# Mutating a nanobody against a bacterial pyrophosphokinase

The target was 2-amino-4-hydroxy-6-hydroxymethyldihydropteridine pyrophosphokinase from Nitrosomonadaceae.

Target sequence: MLQTDTQYNTAYIALGSNLDNPCEQISSAYLEIDALPGTSLIQHSSLYKSAPIAQQKQPDYINAVAKITTVLTPLELLDTLLSIELQHGRVREYRNAPRTLDLDILLYGAMQINSSHLTIPHPRMIQRAFVLQPLMEISPDCCIPGHGKISQLVVACSDQVISRLNYS

Starting nanobody binder, numbered sequentially along the chain: QLQLVESGGGLVQAGGSLRLSCTASGSTESMGWFRQGPGKEREFVAYIAGTSGSIFYADSVKGRFTISRDNAKNTLYLQMNSLKSEDTAVYYCAAKNLEDRTDLVWGKGTRVTVSS

The two are predicted to dock like this:
């Protein structure tokens, strides 16, 4: 017996927003991701807030990471995430303002992809506490292909100011 | 083919309550409620991600609406309390078929009118 006609792959998506009620934008993105064909939301992190750069008034940036399974290929997944970003931009633009929802593929199984359209693991993830901390929350044993264990990588970013939120 | 039938809509005074039901013809993974108000785009209201068990609410309804499901009856509920005129809309049930996990399947909707 072999079940060979459906392959579910584990992927991790970074979510970020800094405009127009960012926590609500991230919450709606979770359900939109779960609603994608052949895709299920398995787990998501807490929301994390980055401290503003000193001396400048700036909106808080809110980040999270989602763990999913999907039958979509990395490029198909990328296309659907871009569509979700556009939907958030269009709706918010008409109502009141520029707003930003950033959805990035961090990891797709153990794959390493380096093409003009997509780089996996995400090229800057190992430098960002706002990616590594939420990822470690939901997958503490994660090993990032080509870079090592998340527990060690997160220590290298320990000087970045970040706080976990109780939002829900 | 998965089919969804909503019920429970009606006319209600502001501050009142209604309970919506959505019965599915088969097994579902994720289910949720969406709504479309007059002259507005369809928006999410409440959603249950079936695999994770996570429940999401739009900020405009948090604390007032409660989503739940009864898997034995293949039925999704939305308890709506402290209704406001802004809640006037056609409410749609949506679900993913458990078997094939295609796009969301949508019901035909049930109208809720909140009078001031």
């Amino acid at each position: 017996m072999l079940q060979t006609d459906t392959q579910y792959n584990t992927a991790y998506i970074a979510l970020g927003s800094n405009l127009d009620n960012p926590c609500e934008q991230i919450s709606s993105a979770y359900l939109e991701i779960d609603a994608l064909p052949g895709t299920s939301l398995i787990q998501h992190s807490s929301l994390y807030k980055s401290a503003p750069i000193a001396q400048q008034k700036q909106p808080d940036y809110i980040n999270a990471v989602a763990k999913i399974t999907t039958v979509l290929t990395p490029l198909e997944l990328l296309d659907t995430l871009l569509s979700i970003e556009l939907q958030h931009g269009r709706v918010r633009e008409y109502r009141n303002a520029p707003r930003t929802l950033d959805l990035d593929i961090l990891l797709y199984g153990a794959m390493q992809i380096n093409s003009s359209h997509l780089t996996i693991p995400h090229p800057r993830m190992i430098q960002r506490a706002f990616v590594l901390q939420p990822l470690m929350e939901i997958s503490p044993d994660c090993c990032i292909p080509g870079h090592g264990k998340i527990s060690q990588l997160v220590v290298a970013c320990s000087d970045q100011v970040i706080s976990r939120l109780n939002y829900s | 083919q998965l089919q969804l039938v909503e019920s429970g809509g009606g006319l209600v005074q502001a501050g009142g309550s209604l309970r919506l039901s959505c019965t599915a013809s088969g097994s579902t993974e994720s289910m949720g409620w969406f709504r479309q108000g007059p002259g507005k785009e369809r928006e999410f209201v409440a959603y249950i991600a079936g695999t994770s068990g996570s429940i999401f609410y739009a900020d405009s309804v948090k604390g007032r609406f409660t989503i739940s499901r009864d898997n034995a009856k293949n039925t999704l509920y939305l308890q709506m309390n402290s209704l406001k005129s802004e809640d006037t809309a056609v409410y749609y049930c949506a679900a993913k078929n458990l078997e094939d996990r295609t796009d969301l399947v949508w019901g035909k909707g049930t109208r809720v009118t909140v009078s001031s």

All structures and binding effects here were computed, and none was checked by experiment.

Trial 1. For binder glutamate 99 to leucine, in the CDR3 loop, the takeaway was that predicted binding deteriorated relative to the starting design, which remained the current lead. Glu99 had no steady contact with the target, and the variant could not be placed on it with confidence, so the contacts did not explain the loss.

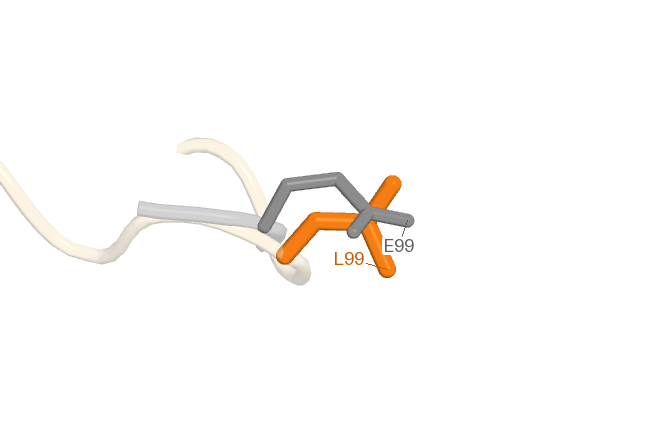
Binder glutamate 99 to leucine, with the old side chain gray and the new one orange; target residues, blue in close-ups, were too distant to draw. Dashes in these pictures mark polar contacts in a single prediction; the discussion ignores those that don't recur across predictions.

Trial 2. With serine 52 to valine and phenylalanine 56 to tyrosine, in the binder's CDR2 region, predicted affinity was far lower than the current lead's. Ser52 had rested against target Leu41 and Ile42, and Phe56 against target Tyr30 and Leu41, but the variant had no reliable binding mode. Valine's branch or tyrosine's hydroxyl may have crowded this largely nonpolar patch.

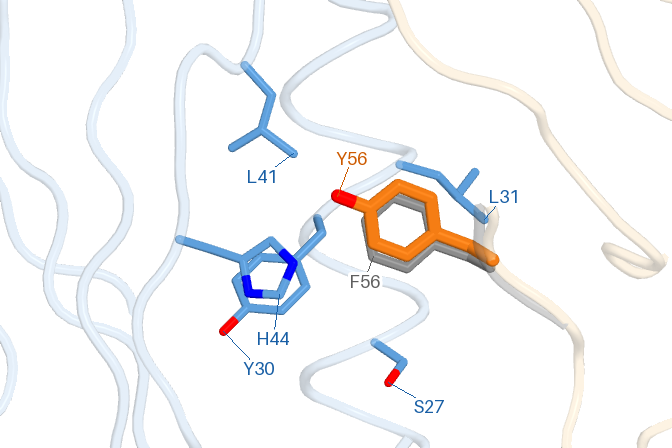
Binder phenylalanine 56 to tyrosine, overlaid on the earlier pose, with target Tyr30, Leu31 and Leu41.

Trial 3. Binder serine 52 to tryptophan and phenylalanine 56 to isoleucine were set against the current lead, and the lead had a large predicted advantage. Packing on target Tyr30, Leu41 and Ile42 gave way to an uncertain complex. Tryptophan needs much more room than serine, and isoleucine cannot reproduce a flat ring, so either could have spoiled the fit.

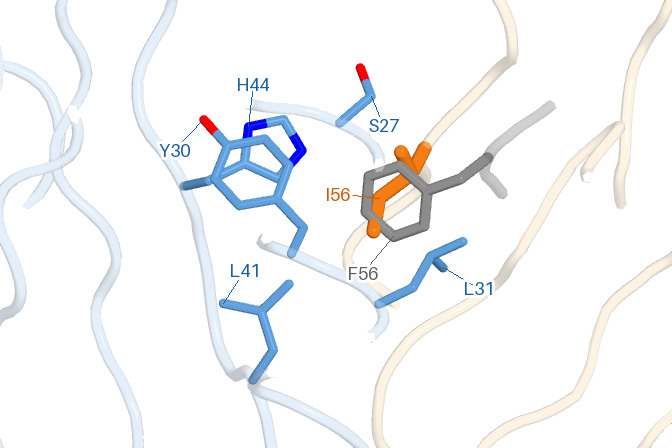
Binder phenylalanine 56 to isoleucine, with target Tyr30, Leu41 and His44.

Trial 4. The binder with phenylalanine 56 to methionine and arginine 101 to glycine was expected to bind far less avidly than the current lead. Phe56 had lain against target Tyr30 and Leu41, while binder Arg101 shared a backbone hydrogen bond with target Gly38. No dependable pose emerged for the variant. Glycine can make the same bond, but it loosens a loop, and methionine is more flexible than a ring, so added mobility was one possible cause.

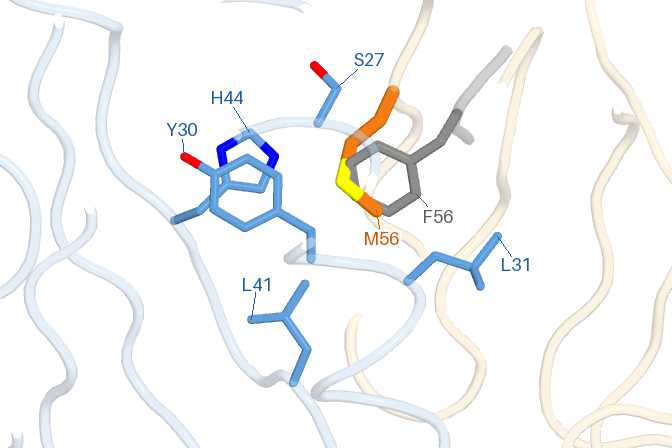
Binder phenylalanine 56 to methionine, with target Ser27, Tyr30 and Leu41.

Trial 5. Applied to the binder, glutamate 29 to aspartate and threonine 51 to alanine were predicted to be strongly detrimental. Glu29, in CDR1, had hydrogen-bonded to target Ser40, and Thr51, in CDR2, had leaned on target Ile42. The variant's position was unresolved. Aspartate keeps the charge but is one carbon shorter and may have fallen short of Ser40, although the trial did not separate that from the trimming of Thr51.

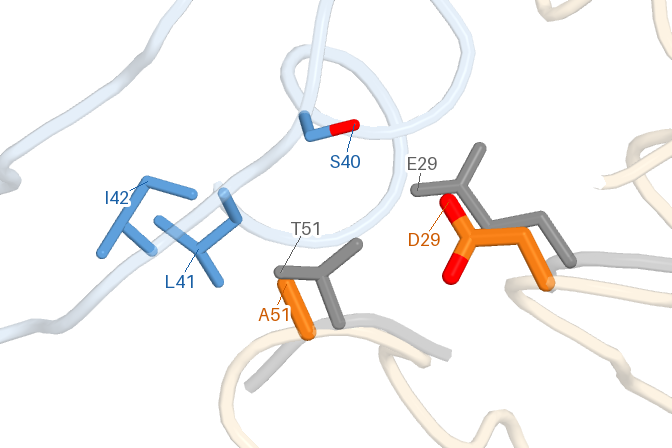
Binder threonine 51 to alanine and glutamate 29 to aspartate, with target Ser40, Leu41 and Ile42.

Trial 6. Phenylalanine 56 to tyrosine with arginine 101 to lysine gave a binder modeled as much looser than the current lead. Neither the ring's packing on target Tyr30 and Leu41 nor the bond to target Gly38 could be assessed, because the pose was uncertain. Lysine preserves arginine's charge and backbone groups, which made the added hydroxyl the likelier cause.

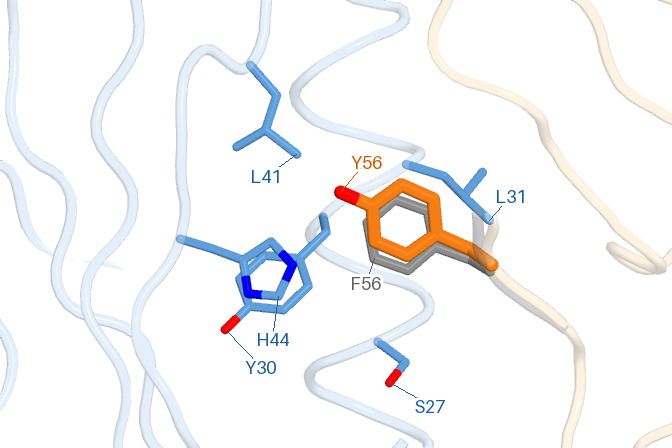
Binder phenylalanine 56 to tyrosine, superimposed on the earlier pose, with target Tyr30, Leu41 and His44.

Trial 7. For binder aspartate 100 to serine, predicted binding held about steady, and the starting design stayed the current lead. Neither residue touched the target consistently. In this version of CDR3, the negative charge seemed to matter little.

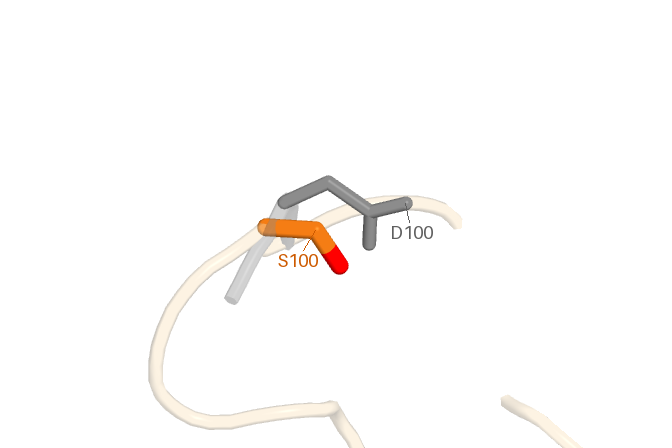
Binder aspartate 100 to serine, with no target residue near enough to draw.

Trial 8. With binder tyrosine 47 to lysine and arginine 101 to histidine, computed affinity was far lower than the current lead's. Tyr47, at the edge of CDR2, had both covered target Leu31 and hydrogen-bonded to target Asp34. Lysine might seem a natural partner for that aspartate, yet no convincing complex formed. Losing the ring plausibly hurt, though the change at Arg101, whose backbone had met target Gly38, could have contributed.

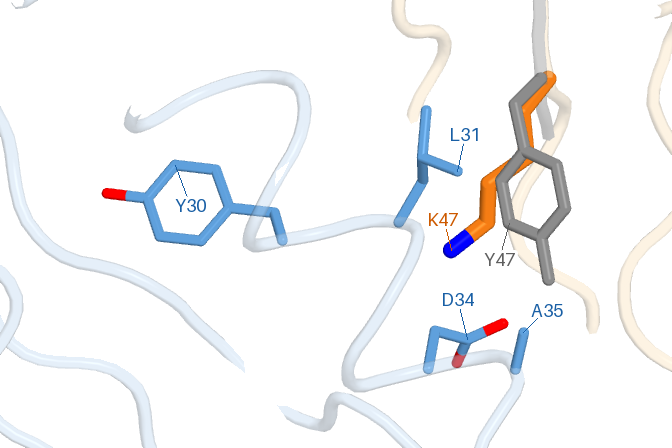
Binder tyrosine 47 to lysine, overlaid on the earlier pose, with target Tyr30, Leu31, Asp34 and Ala35.

Trial 9. Binder glutamate 99 to leucine and aspartate 103 to glycine were weighed against the current lead, and the predicted advantage went to the variant. Both were carried forward. Position 99 still had no steady contact. Asp103 had grazed target Pro37, whereas Gly103 grazed both Ala35 and Pro37, and binder Lys96 lost its packing on Ala35. Because Leu99 alone had been unfavorable, the gain pointed to Gly103, by itself or with Leu99. These faint contacts did not explain it; a change in loop shape or charge might have.

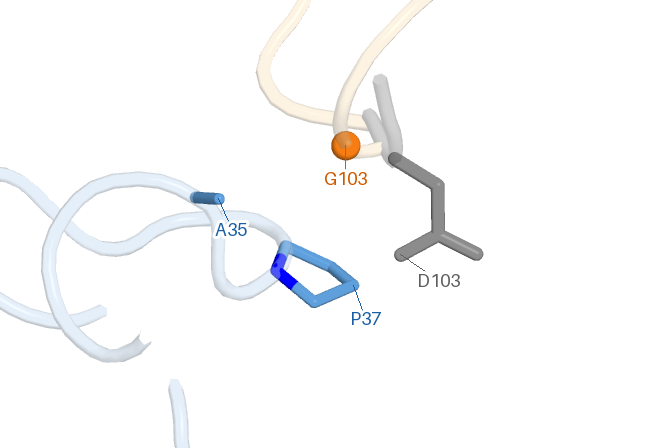
Binder aspartate 103 to glycine, with target Ala35 and Pro37.

Trial 10. The binder with glutamate 29 to asparagine was expected to bind far less avidly than the current lead. Glu29 sat near the similarly charged target Asp34, so a neutral amide could have eased repulsion, but the variant found no trustworthy pose. Asparagine is as short as aspartate, suggesting that reach to target Ser40 mattered more than the unfavorable charge.

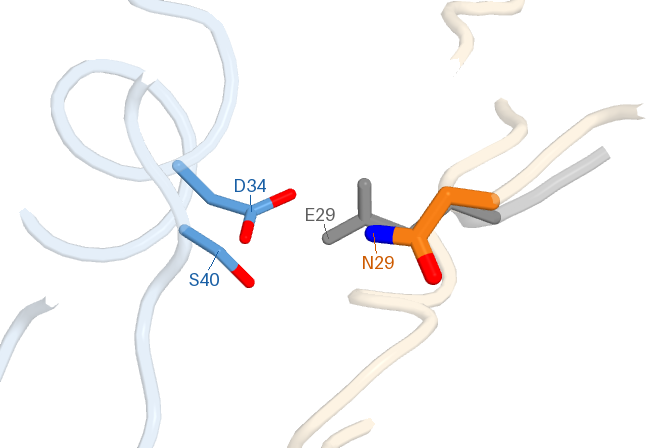
Binder glutamate 29 to asparagine, with target Asp34 and Ser40.

Trial 11. Together, binder glutamate 29 to asparagine and phenylalanine 56 to methionine were predicted to be highly detrimental. In the current lead, Glu29 bonded to target Ser40, and Phe56 nestled among target Ser27, Tyr30, Leu41 and His44. The variant could not be positioned reliably. Asn29 had already caused a large drop alone, so this showed only that methionine did not rescue it.

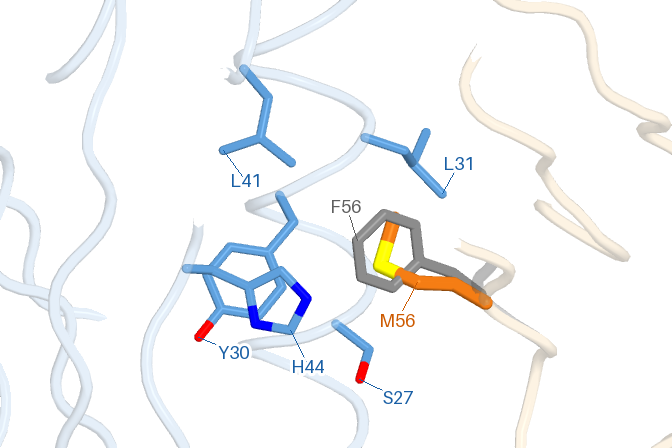
Binder phenylalanine 56 to methionine, placed on the earlier pose, with target Ser27, Tyr30, Leu41 and His44.

Trial 12. Phenylalanine 56 to tyrosine alone left the binder much looser than the current lead in the prediction. One added hydroxyl turned a defined fit against target Ser27, Tyr30, Leu41 and His44 into an uncertain arrangement. The site probably lacked either room or a hydrogen-bond partner for that group, which could also account for trials 2 and 6.

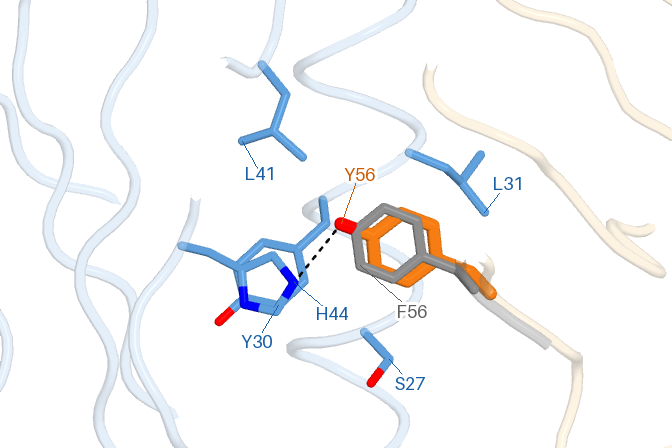
Binder phenylalanine 56 to tyrosine, with target Ser27, Tyr30, Leu41 and His44.

Trial 13. For binder phenylalanine 56 to leucine and glycine 103 to isoleucine, modeled binding deteriorated sharply from the current lead, and no clear pose remained. Leucine is hydrophobic but may not have filled the ring's place by target Tyr30 and Leu41. Isoleucine also added bulk where glycine had skimmed target Ala35 and Pro37, so either mutation could have been responsible.

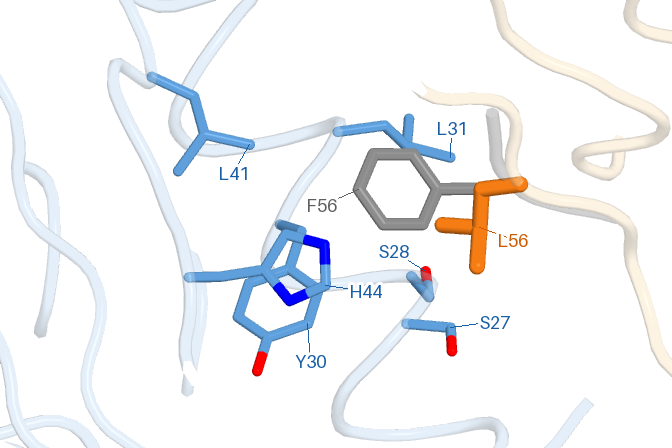
Binder phenylalanine 56 to leucine, overlaid on the earlier pose, with target Tyr30, Leu31 and Leu41.

Trial 14. With binder glycine 103 to tryptophan, predicted affinity fell far below the current lead's. Gly103 had only brushed target Ala35 and Pro37. A large ring might have extended that contact, but the modeled complex became unreliable. The loop may have needed glycine's small size or its unusual backbone freedom.

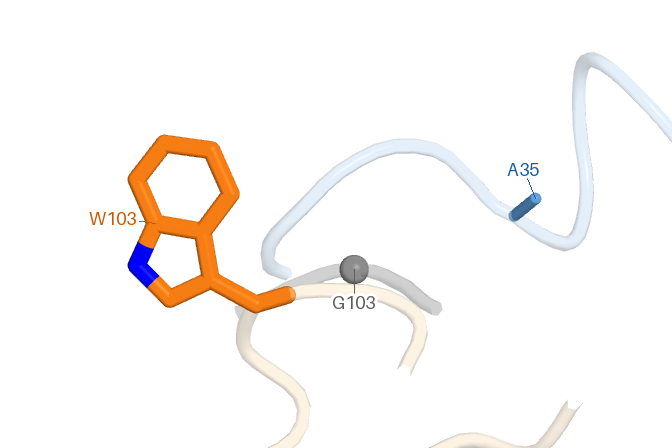
Binder glycine 103 to tryptophan, superimposed on the earlier pose, with target Ala35.

Trial 15. When binder tyrosine 47 to phenylalanine and serine 52 to isoleucine were compared with the current lead, the prediction heavily favored the lead. Tyr47 had engaged target Leu31 and Asp34, and Ser52 target Ile42, while the variant's contacts could not be established. Phenylalanine lacks the hydroxyl that bonds to Asp34, and isoleucine may have crowded the target strand, but the two effects were not separated.

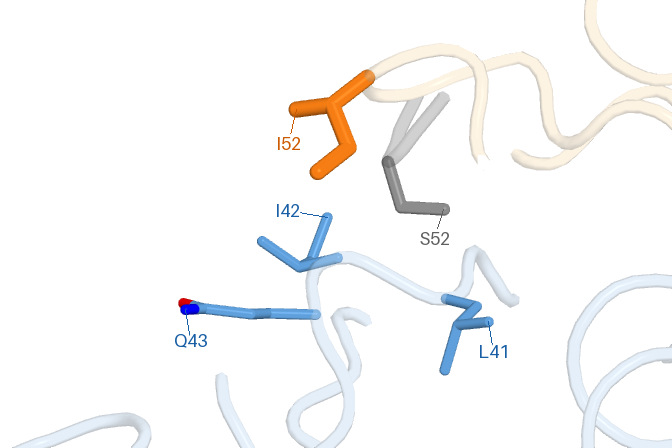
Binder serine 52 to isoleucine, placed on the earlier pose, with target Leu41, Ile42 and Gln43.

Trial 16. The binder with threonine 51 to alanine and arginine 101 to leucine was expected to bind more avidly than the current lead, and it took that lead's place. Arg101 had only skirted target Pro37 and Gly38, whereas Leu101 settled against target Val71. Ala51 traded threonine's packing on target Ile42 for light contact with Ser40, Leu41 and Ile42, and binder Ser52 regained packing on Leu41. Either the new hydrophobic contact or a closer fit along the strand could have helped. The result also cast more suspicion on Asp29 in trial 5.

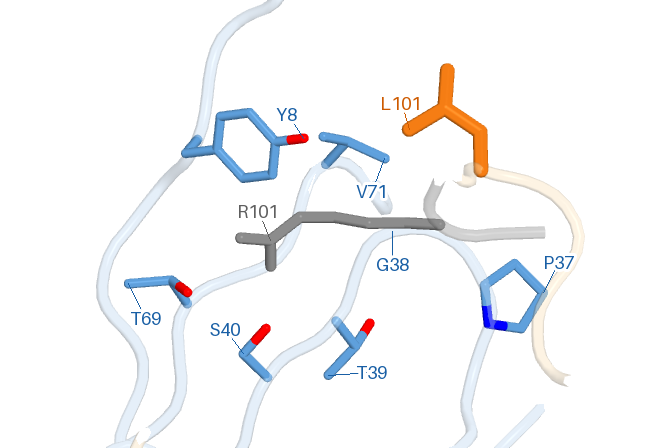
Binder arginine 101 to leucine, with target Tyr8, Pro37, Gly38 and Val71.

Trial 17. Applied to this binder, aspartate 100 to serine was predicted to be beneficial, and it joined the current lead. Asp100 had made only glancing contact with target Gly38, but Ser100 formed a backbone-to-backbone hydrogen bond with it. The same mutation had been neutral in trial 7, so the intervening changes may have let a small, uncharged residue bring the backbone into position.

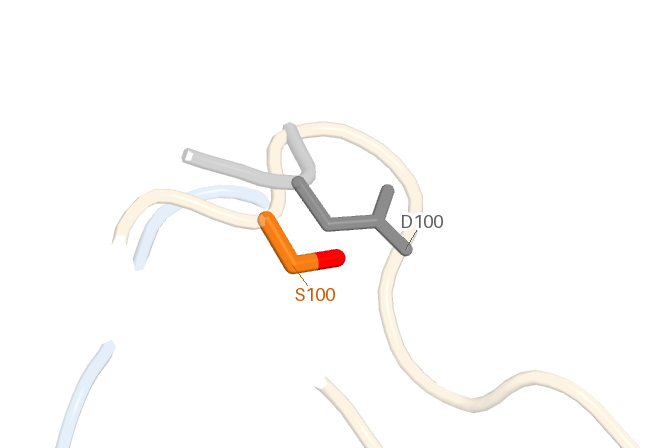
Binder aspartate 100 to serine, shown without any target residues.

Trial 18. Leucine 101 to glutamine with glycine 103 to arginine gave a binder predicted to be much looser than the current lead. Gln101 kept light contact with target Pro37 and Gly38 but lost leucine's now faint touch on Val71. Arg103 pressed against target Pro37, yet binder Ser100 lost its bond to Gly38, and binder Ser52 and Lys96 stopped packing on target Leu41 and Asp34, respectively. One firmer contact apparently came at the expense of the wider fit.

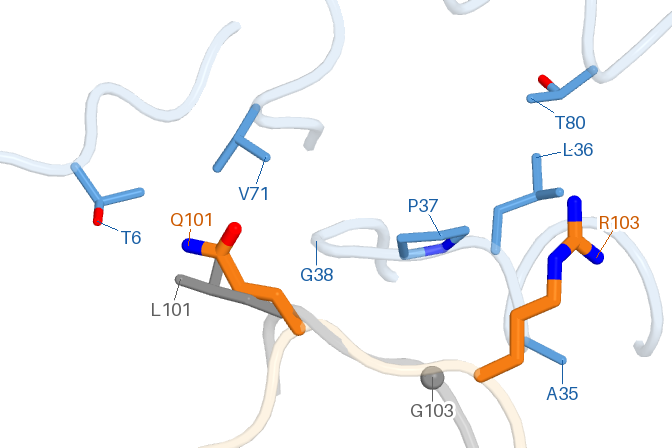
Binder leucine 101 to glutamine and glycine 103 to arginine, with target Ala35, Pro37, Gly38 and Val71.

The best design overall came from trial 17 and was predicted to bind far better than the start, with a confidently modeled interface. It carried threonine 51 to alanine, glutamate 99 to leucine, aspartate 100 to serine, arginine 101 to leucine and aspartate 103 to glycine.

Final sequence: QLQLVESGGGLVQAGGSLRLSCTASGSTESMGWFRQGPGKEREFVAYIAGASGSIFYADSVKGRFTISRDNAKNTLYLQMNSLKSEDTAVYYCAAKNLLSLTGLVWGKGTRVTVSS

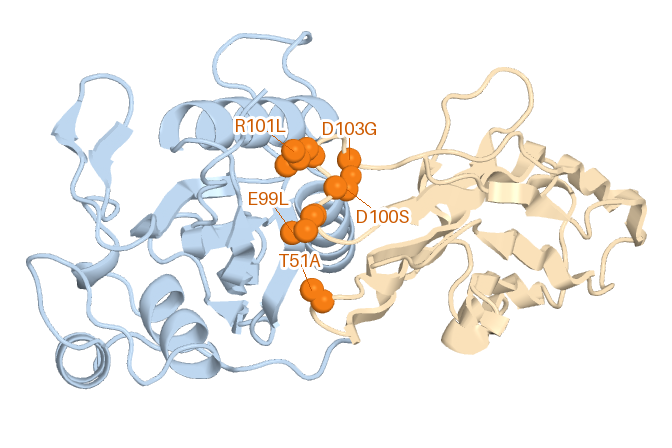
The final complex, with the target pale blue, the binder pale orange and side chains that differ from the start as orange spheres.

Against this target, the predictions favored aromatic packing on the helix and adjoining strand: binder Phe56 among target Ser27, Tyr30, Leu41 and His44, and binder Tyr47 on target Leu31 with a hydrogen bond to Asp34. Along the strand, they favored a glutamate at binder position 29, long enough to reach target Ser40, and small residues at binder positions 51 and 52. In CDR3, they preferred serine at 100, with its backbone bonded to target Gly38, nonpolar leucine at 101, and glycine at 103. The evidence for positions 47, 51, 52 and 101 came only from paired mutations.

Positions that were never varied also carried the modeled interface. Binder Phe34 and Phe44 covered target Leu31, and binder Leu104 met target Ala35. Target Asp34 took a hydrogen bond from binder Ser30 and a salt bridge from binder Lys96. Binder Ser54 bonded to target His44, and binder Asp59 and Lys62 to target Tyr167.

The predictions argued against shortening binder Glu29, adding bulk at 103 and probably at 52, or replacing Phe56, even with a residue as similar as tyrosine.